Designing a nanobody against acyl carrier protein

The target is acyl carrier protein from Hyphomicrobiales: MMDVTHNVRAAIQEALQSILERPVELEPEMNIVADFGMDSMAIMDFCMALEDRFDVSIPLDKMAEIESVQDLSRTIETLLAKG

The starting nanobody, numbered sequentially along its chain, is: EVQLVESGGGLVQAGDSLRLSCTASGRSVDRLPIAWFRQAPGKEREFVSVILARYGATDYADSVRGRFSISADSAKNTVYLQMNSLKPEDTAVYYCAVGRRGRYNRRYSVEGYDHWGQGTQVTVSS

The predicted pose of the binder on its target:
Amino acid sequence: MMDVTHNVRAAIQEALQSILERPVELEPEMNIVADFGMDSMAIMDFCMALEDRFDVSIPLDKMAEIESVQDLSRTIETLLAKG
Amino acid sequence: EVQLVESGGGLVQAGDSLRLSCTASGRSVDRLPIAWFRQAPGKEREFVSVILARYGATDYADSVRGRFSISADSAKNTVYLQMNSLKPEDTAVYYCAVGRRGRYNRRYSVEGYDHWGQGTQVTVSS
């Protein structure tokens, strides 16, 4: 049974692969914007997919602070714990 | 188990306005892309407009940009397409659609959508 951290990270990888239509090997340090070449619509698609999957809503001001895969994972985990 | 109910189609004259409605049930319009497509006789279904209501993001086909406006009322779980300055070439069956999980990057093509309304006919006479 995978813990919450692995489940969230797997979901992030799956969402990126769907958006980019190619395999993705995810590392915690990777920058969501810079390392995957996504334009703003693709970034919104990616975030919406995660919010839908986990039934969470990432506050817009918190989204501006997220840079790495690890930041995003921790943010989602925190939202899931609240709720 | 998303259901979409469209309304507002009709026969109008060139230059007129018309507002289409798409009421969703089963899922919030805030959680998925909602789009309008249209299909003229003998043509393939083509993209008209899309909204990502949670982010306030919208986009339009070049042929309707500046004339059509998409909006959402989350309280009524309804998406609207305001169509102004209608032209005979806007004549088509208009469909609303809900974005497909796992195909979020397919905003502008039918492959990105897996639930469709029944369609509402818009006919614009000259």

Every structure and outcome here is a computed prediction, and none is a laboratory measurement.

Round 1 changes R to H at binder position 31, in CDR1. The arginine forms a salt bridge with target D55 and hydrogen bonds to S57 and the backbones of E51 and V56. Against the starting design, the mutation is predicted to leave a poorer binder. The variant has no reliable pose, but a shorter, mostly neutral histidine plausibly cannot sustain this network.

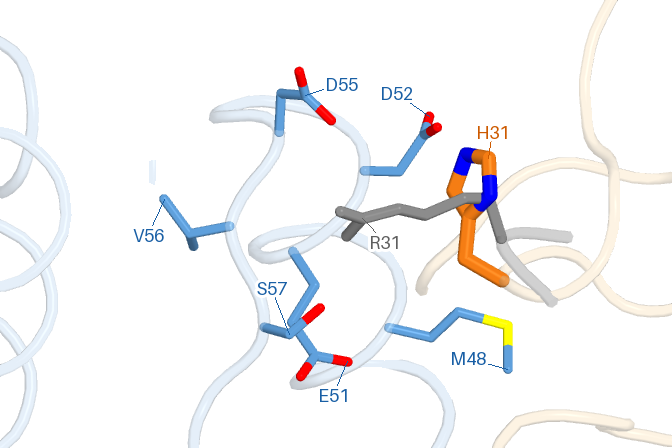
R to H at position 31, superimposed near target E51, D55, V56 and S57, with the old side chain gray, the new one orange and the target blue. Each close-up shows one of several predicted models, with close polar atoms joined by dashes; the text goes by what most predictions agree on, which may be fewer bonds.

Round 2 pairs L to I at position 52 in CDR2 with Y to R at position 104 in CDR3. The leucine rests on target M41, M44 and M48, and the tyrosine on D45 and A49. The variant shows greatly reduced predicted binding and cannot be placed with confidence. Either mutation could disturb the packing, and the starting design remains the current lead.

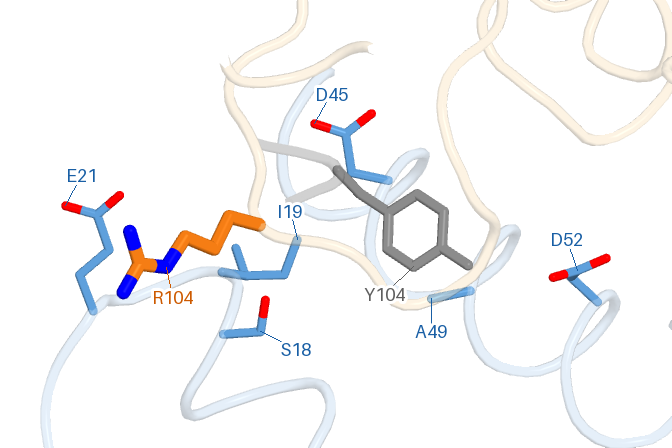
Y to R at position 104, superimposed near target I19, D45 and A49.

Round 3 makes P to I at position 33 in CDR1 and R to P at position 101 in CDR3. P33 only grazes target M48, while R101 forms a salt bridge with D52. Benchmarked against the current lead, the variant ranks far higher for predicted binding and replaces it. I33 now packs against target M48, and P101 against M48 and A49. Binder G102 and Y104 gain hydrogen bonds to target D45 and D39, respectively. Covering this nonpolar patch, perhaps with a stiffer loop, seems to outweigh the salt bridge, though the credit belongs to the pair.

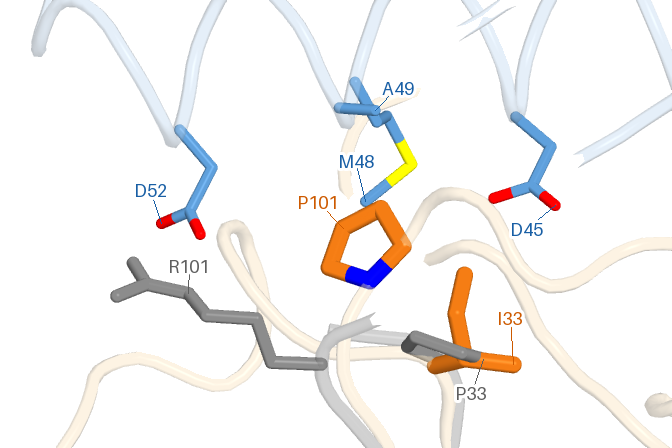
P to I at position 33 and R to P at position 101, superimposed near target M48, A49 and D52.

Round 4 changes G to L at position 102 and S to A at position 109, both in CDR3. The glycine backbone hydrogen bonds to target S18 and D45, while the serine has no lasting contact. The pair compromises predicted affinity and is dropped. L102 reaches target A15, S18, I19 and A49 but gives up the S18 bond, and A109 makes no steady contact. Binder R54, Y104 and N105 each lose some packing, so the added bulk may displace other residues.

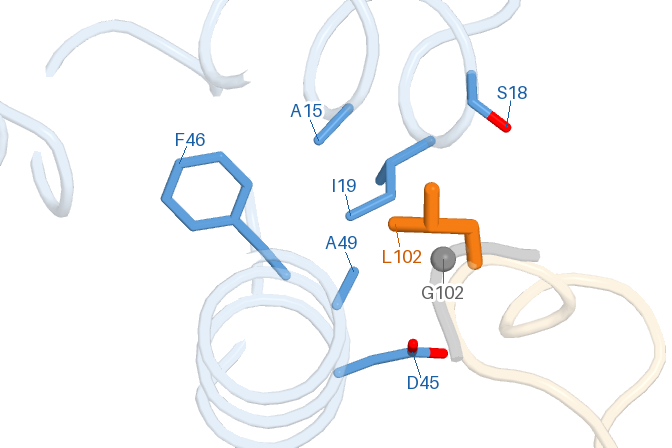
G to L at position 102, near target A15, S18, I19 and A49.

Round 5 makes P to R at position 101 and Y to G at position 104. The proline lies on target M48 and A49, while the tyrosine covers I19, M41, A42 and D45 and hydrogen bonds to D39. Against the current lead, the pair is predicted to leave a poorer binder. R101 keeps the packing and forms salt bridges with target D45 and D52, but G104 retains only a backbone bond to D45. The new charge pairs apparently cannot repay the loss of the aromatic ring, the proline or both.

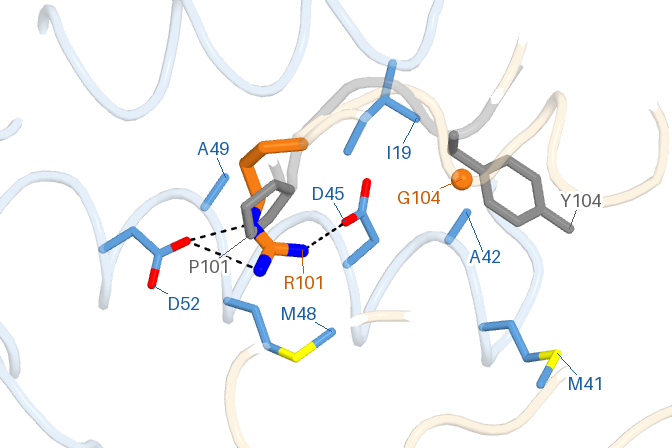
P to R at position 101 and Y to G at position 104, near target M41, D45, M48 and D52.

Round 6 changes A to G at position 57 in CDR2, where the alanine packs against target M44. The variant shows improved predicted binding and becomes the current lead. G57 only brushes target M41 and M44, but nearby binder Y55 gains contact with target C47. Removing the methyl group may give the loop room or flexibility to seat that tyrosine better.

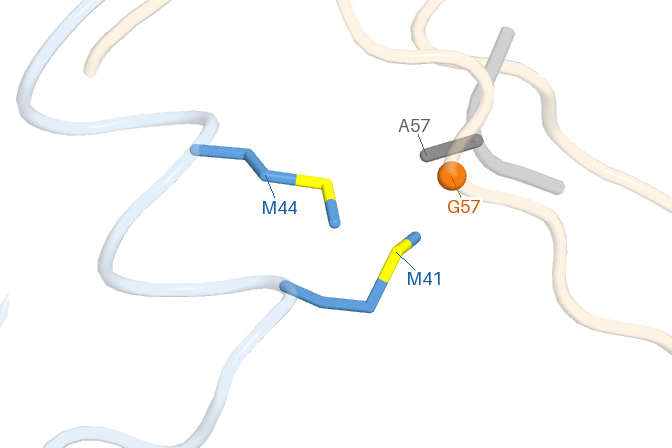
A to G at position 57, near target M41 and M44.

Round 7 makes R to N at position 103 and R to K at position 107, both in CDR3. R103 bonds to target D45 through its backbone, and R107 has no persistent contact in this design. The variant ranks about equally with the current lead for predicted binding and is not kept. N103 preserves the backbone bond and K107 remains unengaged, suggesting that neither arginine side chain is needed.

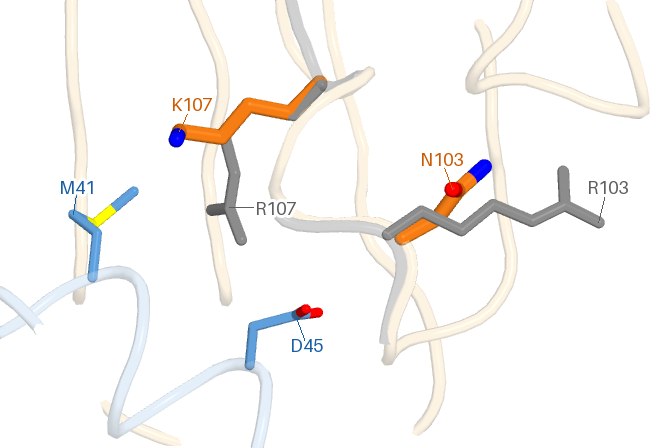
R to N at position 103 and R to K at position 107, near target M41 and D45.

Round 8 changes R to F at position 31, where the arginine holds target D55 and the backbones of E51 and V56. The mutation compromises predicted affinity. F31 makes only glancing contact with target M48, V56 and S57. Its ring supplies bulk, but has neither the charge nor the hydrogen bond donors that this site seems to require.

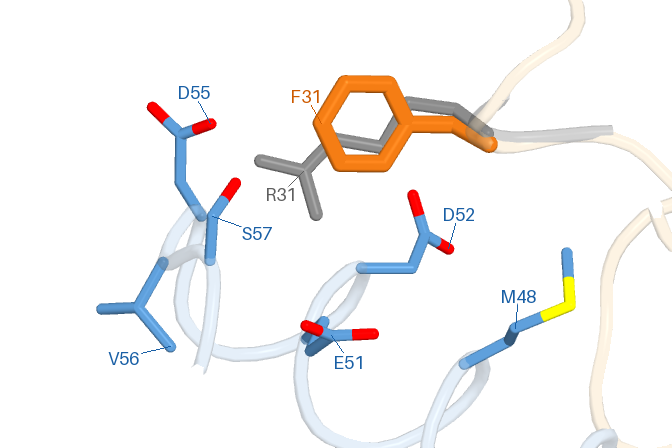
R to F at position 31, near target M48, D55, V56 and S57.

Round 9 combines R to M at position 54 in CDR2 with G to E at position 102. R54 lies against target M48, pairs with E51 and hydrogen bonds to the I58 backbone, while G102 bonds to S18 and D45. The mutations are predicted to leave a far poorer binder, with no dependable pose. One removes a positive charge and the other adds a negative one near target D45, so either could be costly on this acidic surface.

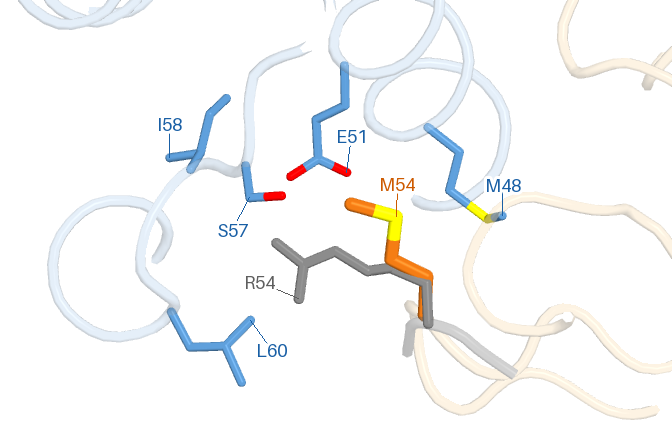
R to M at position 54, superimposed near target M48, E51 and I58.

Round 10 tries R to V at position 31, replacing the partner of target E51, V56 and D55. The variant shows reduced predicted binding. V31 merely skims target M48, and is presumably too short and nonpolar to take over any of the arginine's bonds.

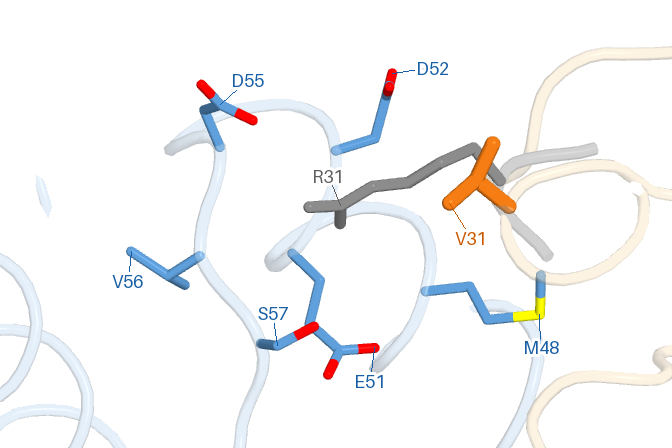
R to V at position 31, near target M48, E51 and D55.

Round 11 makes V to Y at position 50 and L to I at position 52, both in CDR2. The valine just reaches target M41, and the leucine contacts M41, M44, D45 and M48. Benchmarked against the current lead, the variant ranks lower for predicted binding. Y50 packs against target M41 and I52 keeps the methionines, but target D45 loses contact with position 52 and its bond to binder R103. Either the larger ring or the shifted branch point may unsettle the fit.

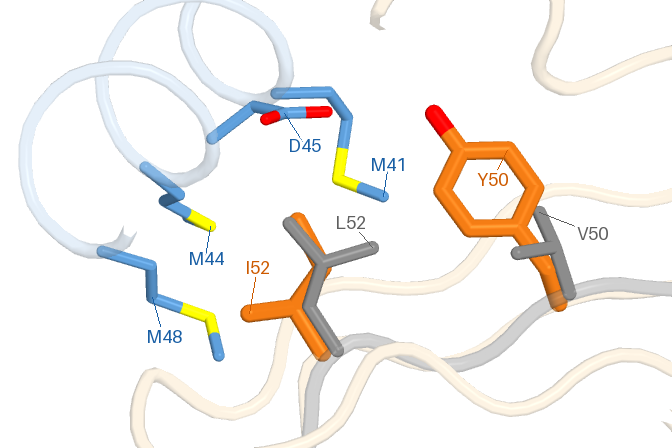
V to Y at position 50 and L to I at position 52, near target M41, M44, D45 and M48.

Round 12 changes I to T at position 33, where the isoleucine sits on target M48. The mutation largely spares predicted affinity, and the current lead keeps I33. T33 leaves M48 and only lightly touches target D45. That packing therefore looks dispensable, hinting that P101 supplies much of the gain in round 3, although removing the proline at 33 could also matter.

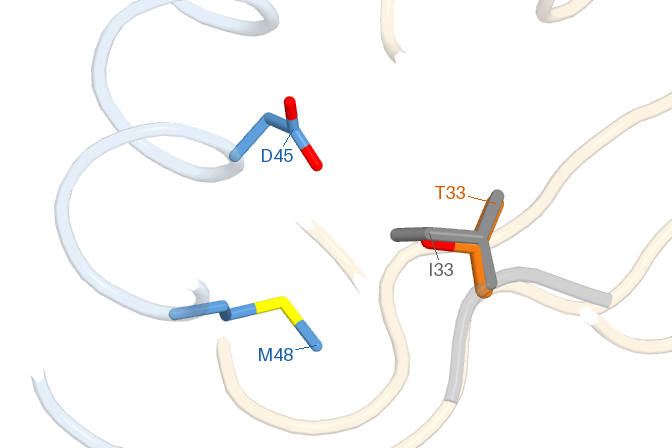
I to T at position 33, near target D45 and M48.

Round 13 makes R to E at position 31, reversing the charge that faces target D55 and the E51 and V56 backbones. The mutation is predicted to leave a poorer binder. E31 hardly contacts anything beyond target M48, and binder R54 loses its bond to the target I58 backbone. Glutamate cannot donate the missing hydrogen bonds and is probably repelled by the nearby acids.

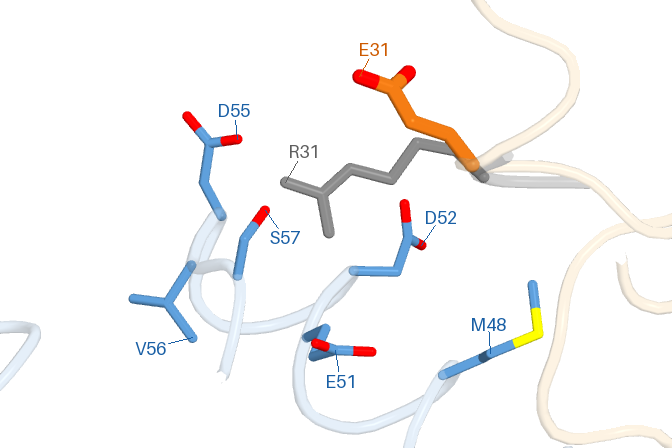
R to E at position 31, near target E51, D52 and D55.

Round 14 changes R to S at position 103, whose backbone bonds to target D45. The variant shows improved predicted binding and becomes the current lead. S103 keeps that bond, binder R31 gains packing against target E51, and binder G102 loses its bond to target S18. These shifts do not clearly explain the gain. Serine may suit the loop's shape, but simply removing arginine seems insufficient, since the asparagine variant in round 7 makes little difference.

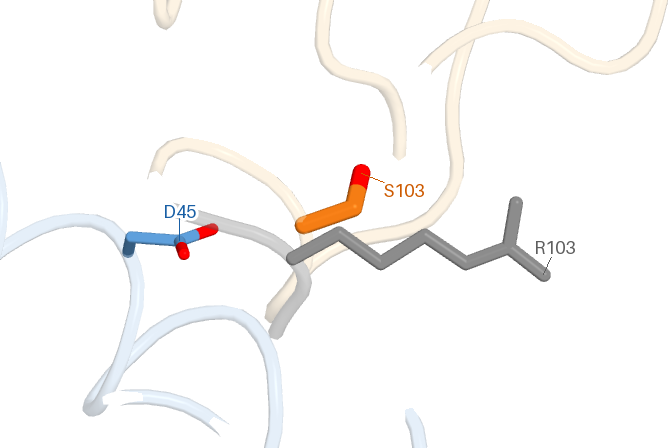
R to S at position 103, near target D45.

Round 15 makes Y to I at position 55 in CDR2. The tyrosine nestles among target M44, C47, M48, L60 and M63 and hydrogen bonds to E51. Benchmarked against the current lead, the variant ranks far lower for predicted binding. I55 contacts only target M41 and M44, and binder R31 loses its hold on target E51 and D55. Hydrophobicity alone appears insufficient here, as isoleucine lacks both the ring's reach and its hydroxyl.

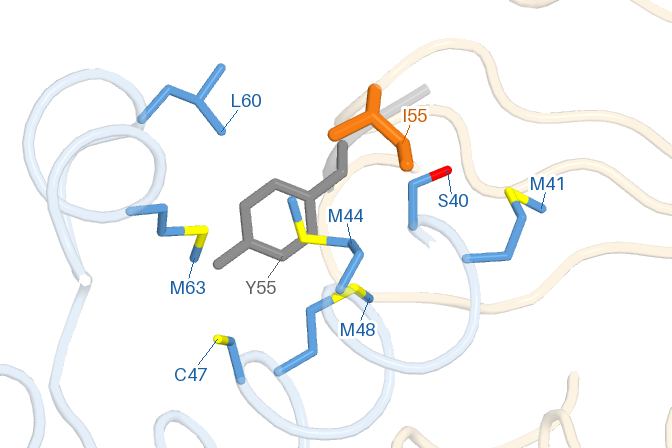
Y to I at position 55, near target M44, C47, M48, L60 and M63.

Round 16 tests G to L at position 102 alone, where the glycine backbone bonds to target D45. The mutation compromises predicted affinity. L102 keeps that bond and again meets target A15, S18, I19 and A49, but binder L52 loses target M41 and D45, and binder P101 loses target M48. As in round 4, new contacts seem to come at the expense of more useful ones.

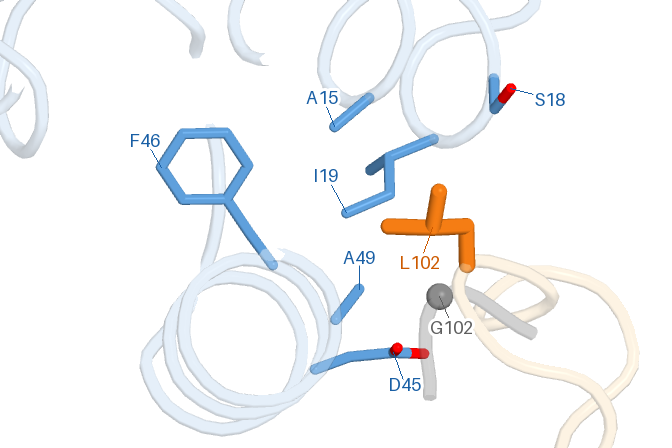
G to L at position 102, near target S18, I19, D45 and A49.

Round 17 changes R to L at position 31, which packs against target E51 and bonds to D55 and the E51 and V56 backbones. Against the current lead, the mutation is predicted to leave a poorer binder. L31 only grazes target M48. Like phenylalanine and valine, it offers a nonpolar surface where charge and hydrogen bonds appear to count.

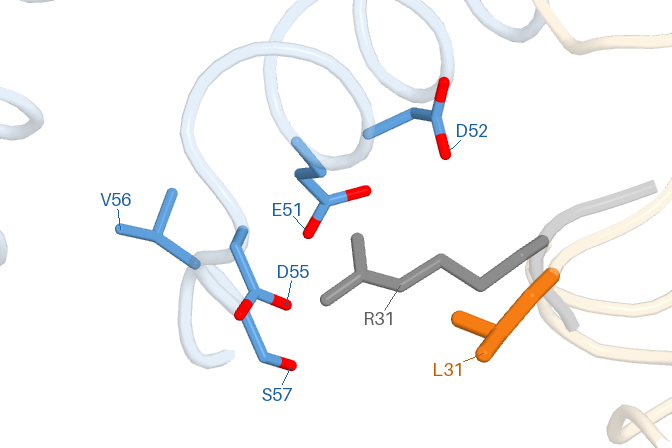
R to L at position 31, near target E51, D55 and V56.

Round 18 makes R to L at position 54, where the arginine engages target M48, E51 and the I58 backbone. The variant shows greatly reduced predicted binding. L54 has only faint contact with target E51, and binder R31 also loses its packing there. Losing the arginine's reach and polar bonds is the likely cause, and could by itself account for round 9.

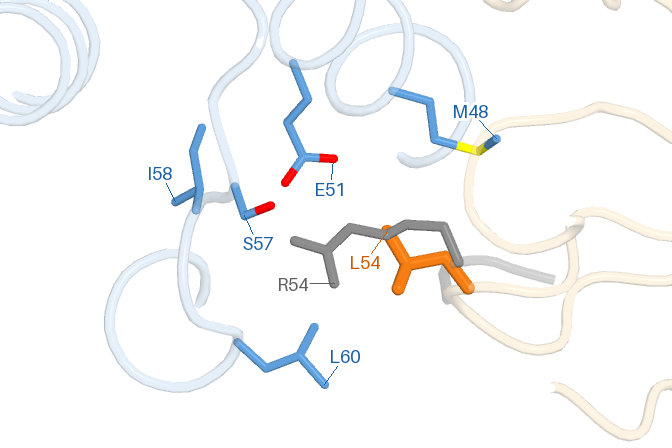
R to L at position 54, near target M48, E51 and I58.

The best design overall comes from round 14 and carries P to I at position 33, A to G at 57, R to P at 101 and R to S at 103. It has a confidently modelled interface and ranks far above the start for predicted binding.

Its sequence is: EVQLVESGGGLVQAGDSLRLSCTASGRSVDRLIIAWFRQAPGKEREFVSVILARYGGTDYADSVRGRFSISADSAKNTVYLQMNSLKPEDTAVYYCAVGRPGSYNRRYSVEGYDHWGQGTQVTVSS

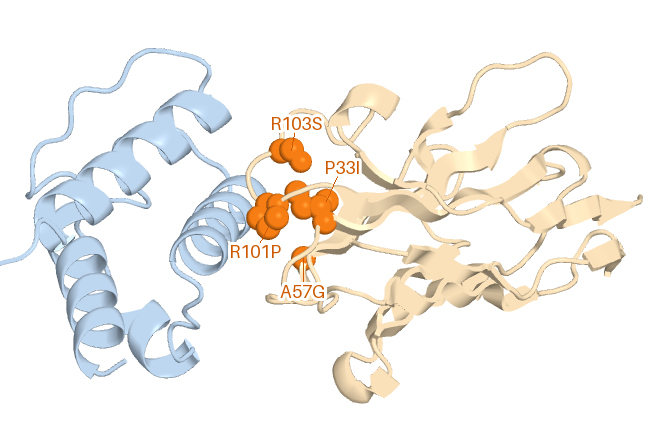
The final complex, with the target pale blue, the binder pale orange and the side chains that differ from the start as orange spheres.

Against this target, the predictions favor a binder that covers the methionine-rich helical face and pairs with the acids beside it. Binder Y55 supplies an aromatic ring for target M44, C47, M48, L60 and M63, and a hydroxyl for E51. Binder R31 and R54 supply long, positive side chains that reach target D55 and E51, respectively, and bond to the target backbone. Binder L52, P101 and Y104 complete the packing, though none is tested alone.

The predictions also favor small residues at binder positions 57, 102 and 103, namely glycine, glycine and serine, with the latter two bonding to target D45 through their backbones. Positions 33 and 107 look more tolerant. The changes to avoid are replacing arginine at 31 or 54, trading the ring at 55 for an aliphatic side chain, and adding bulk at 102, even when it brings new contacts.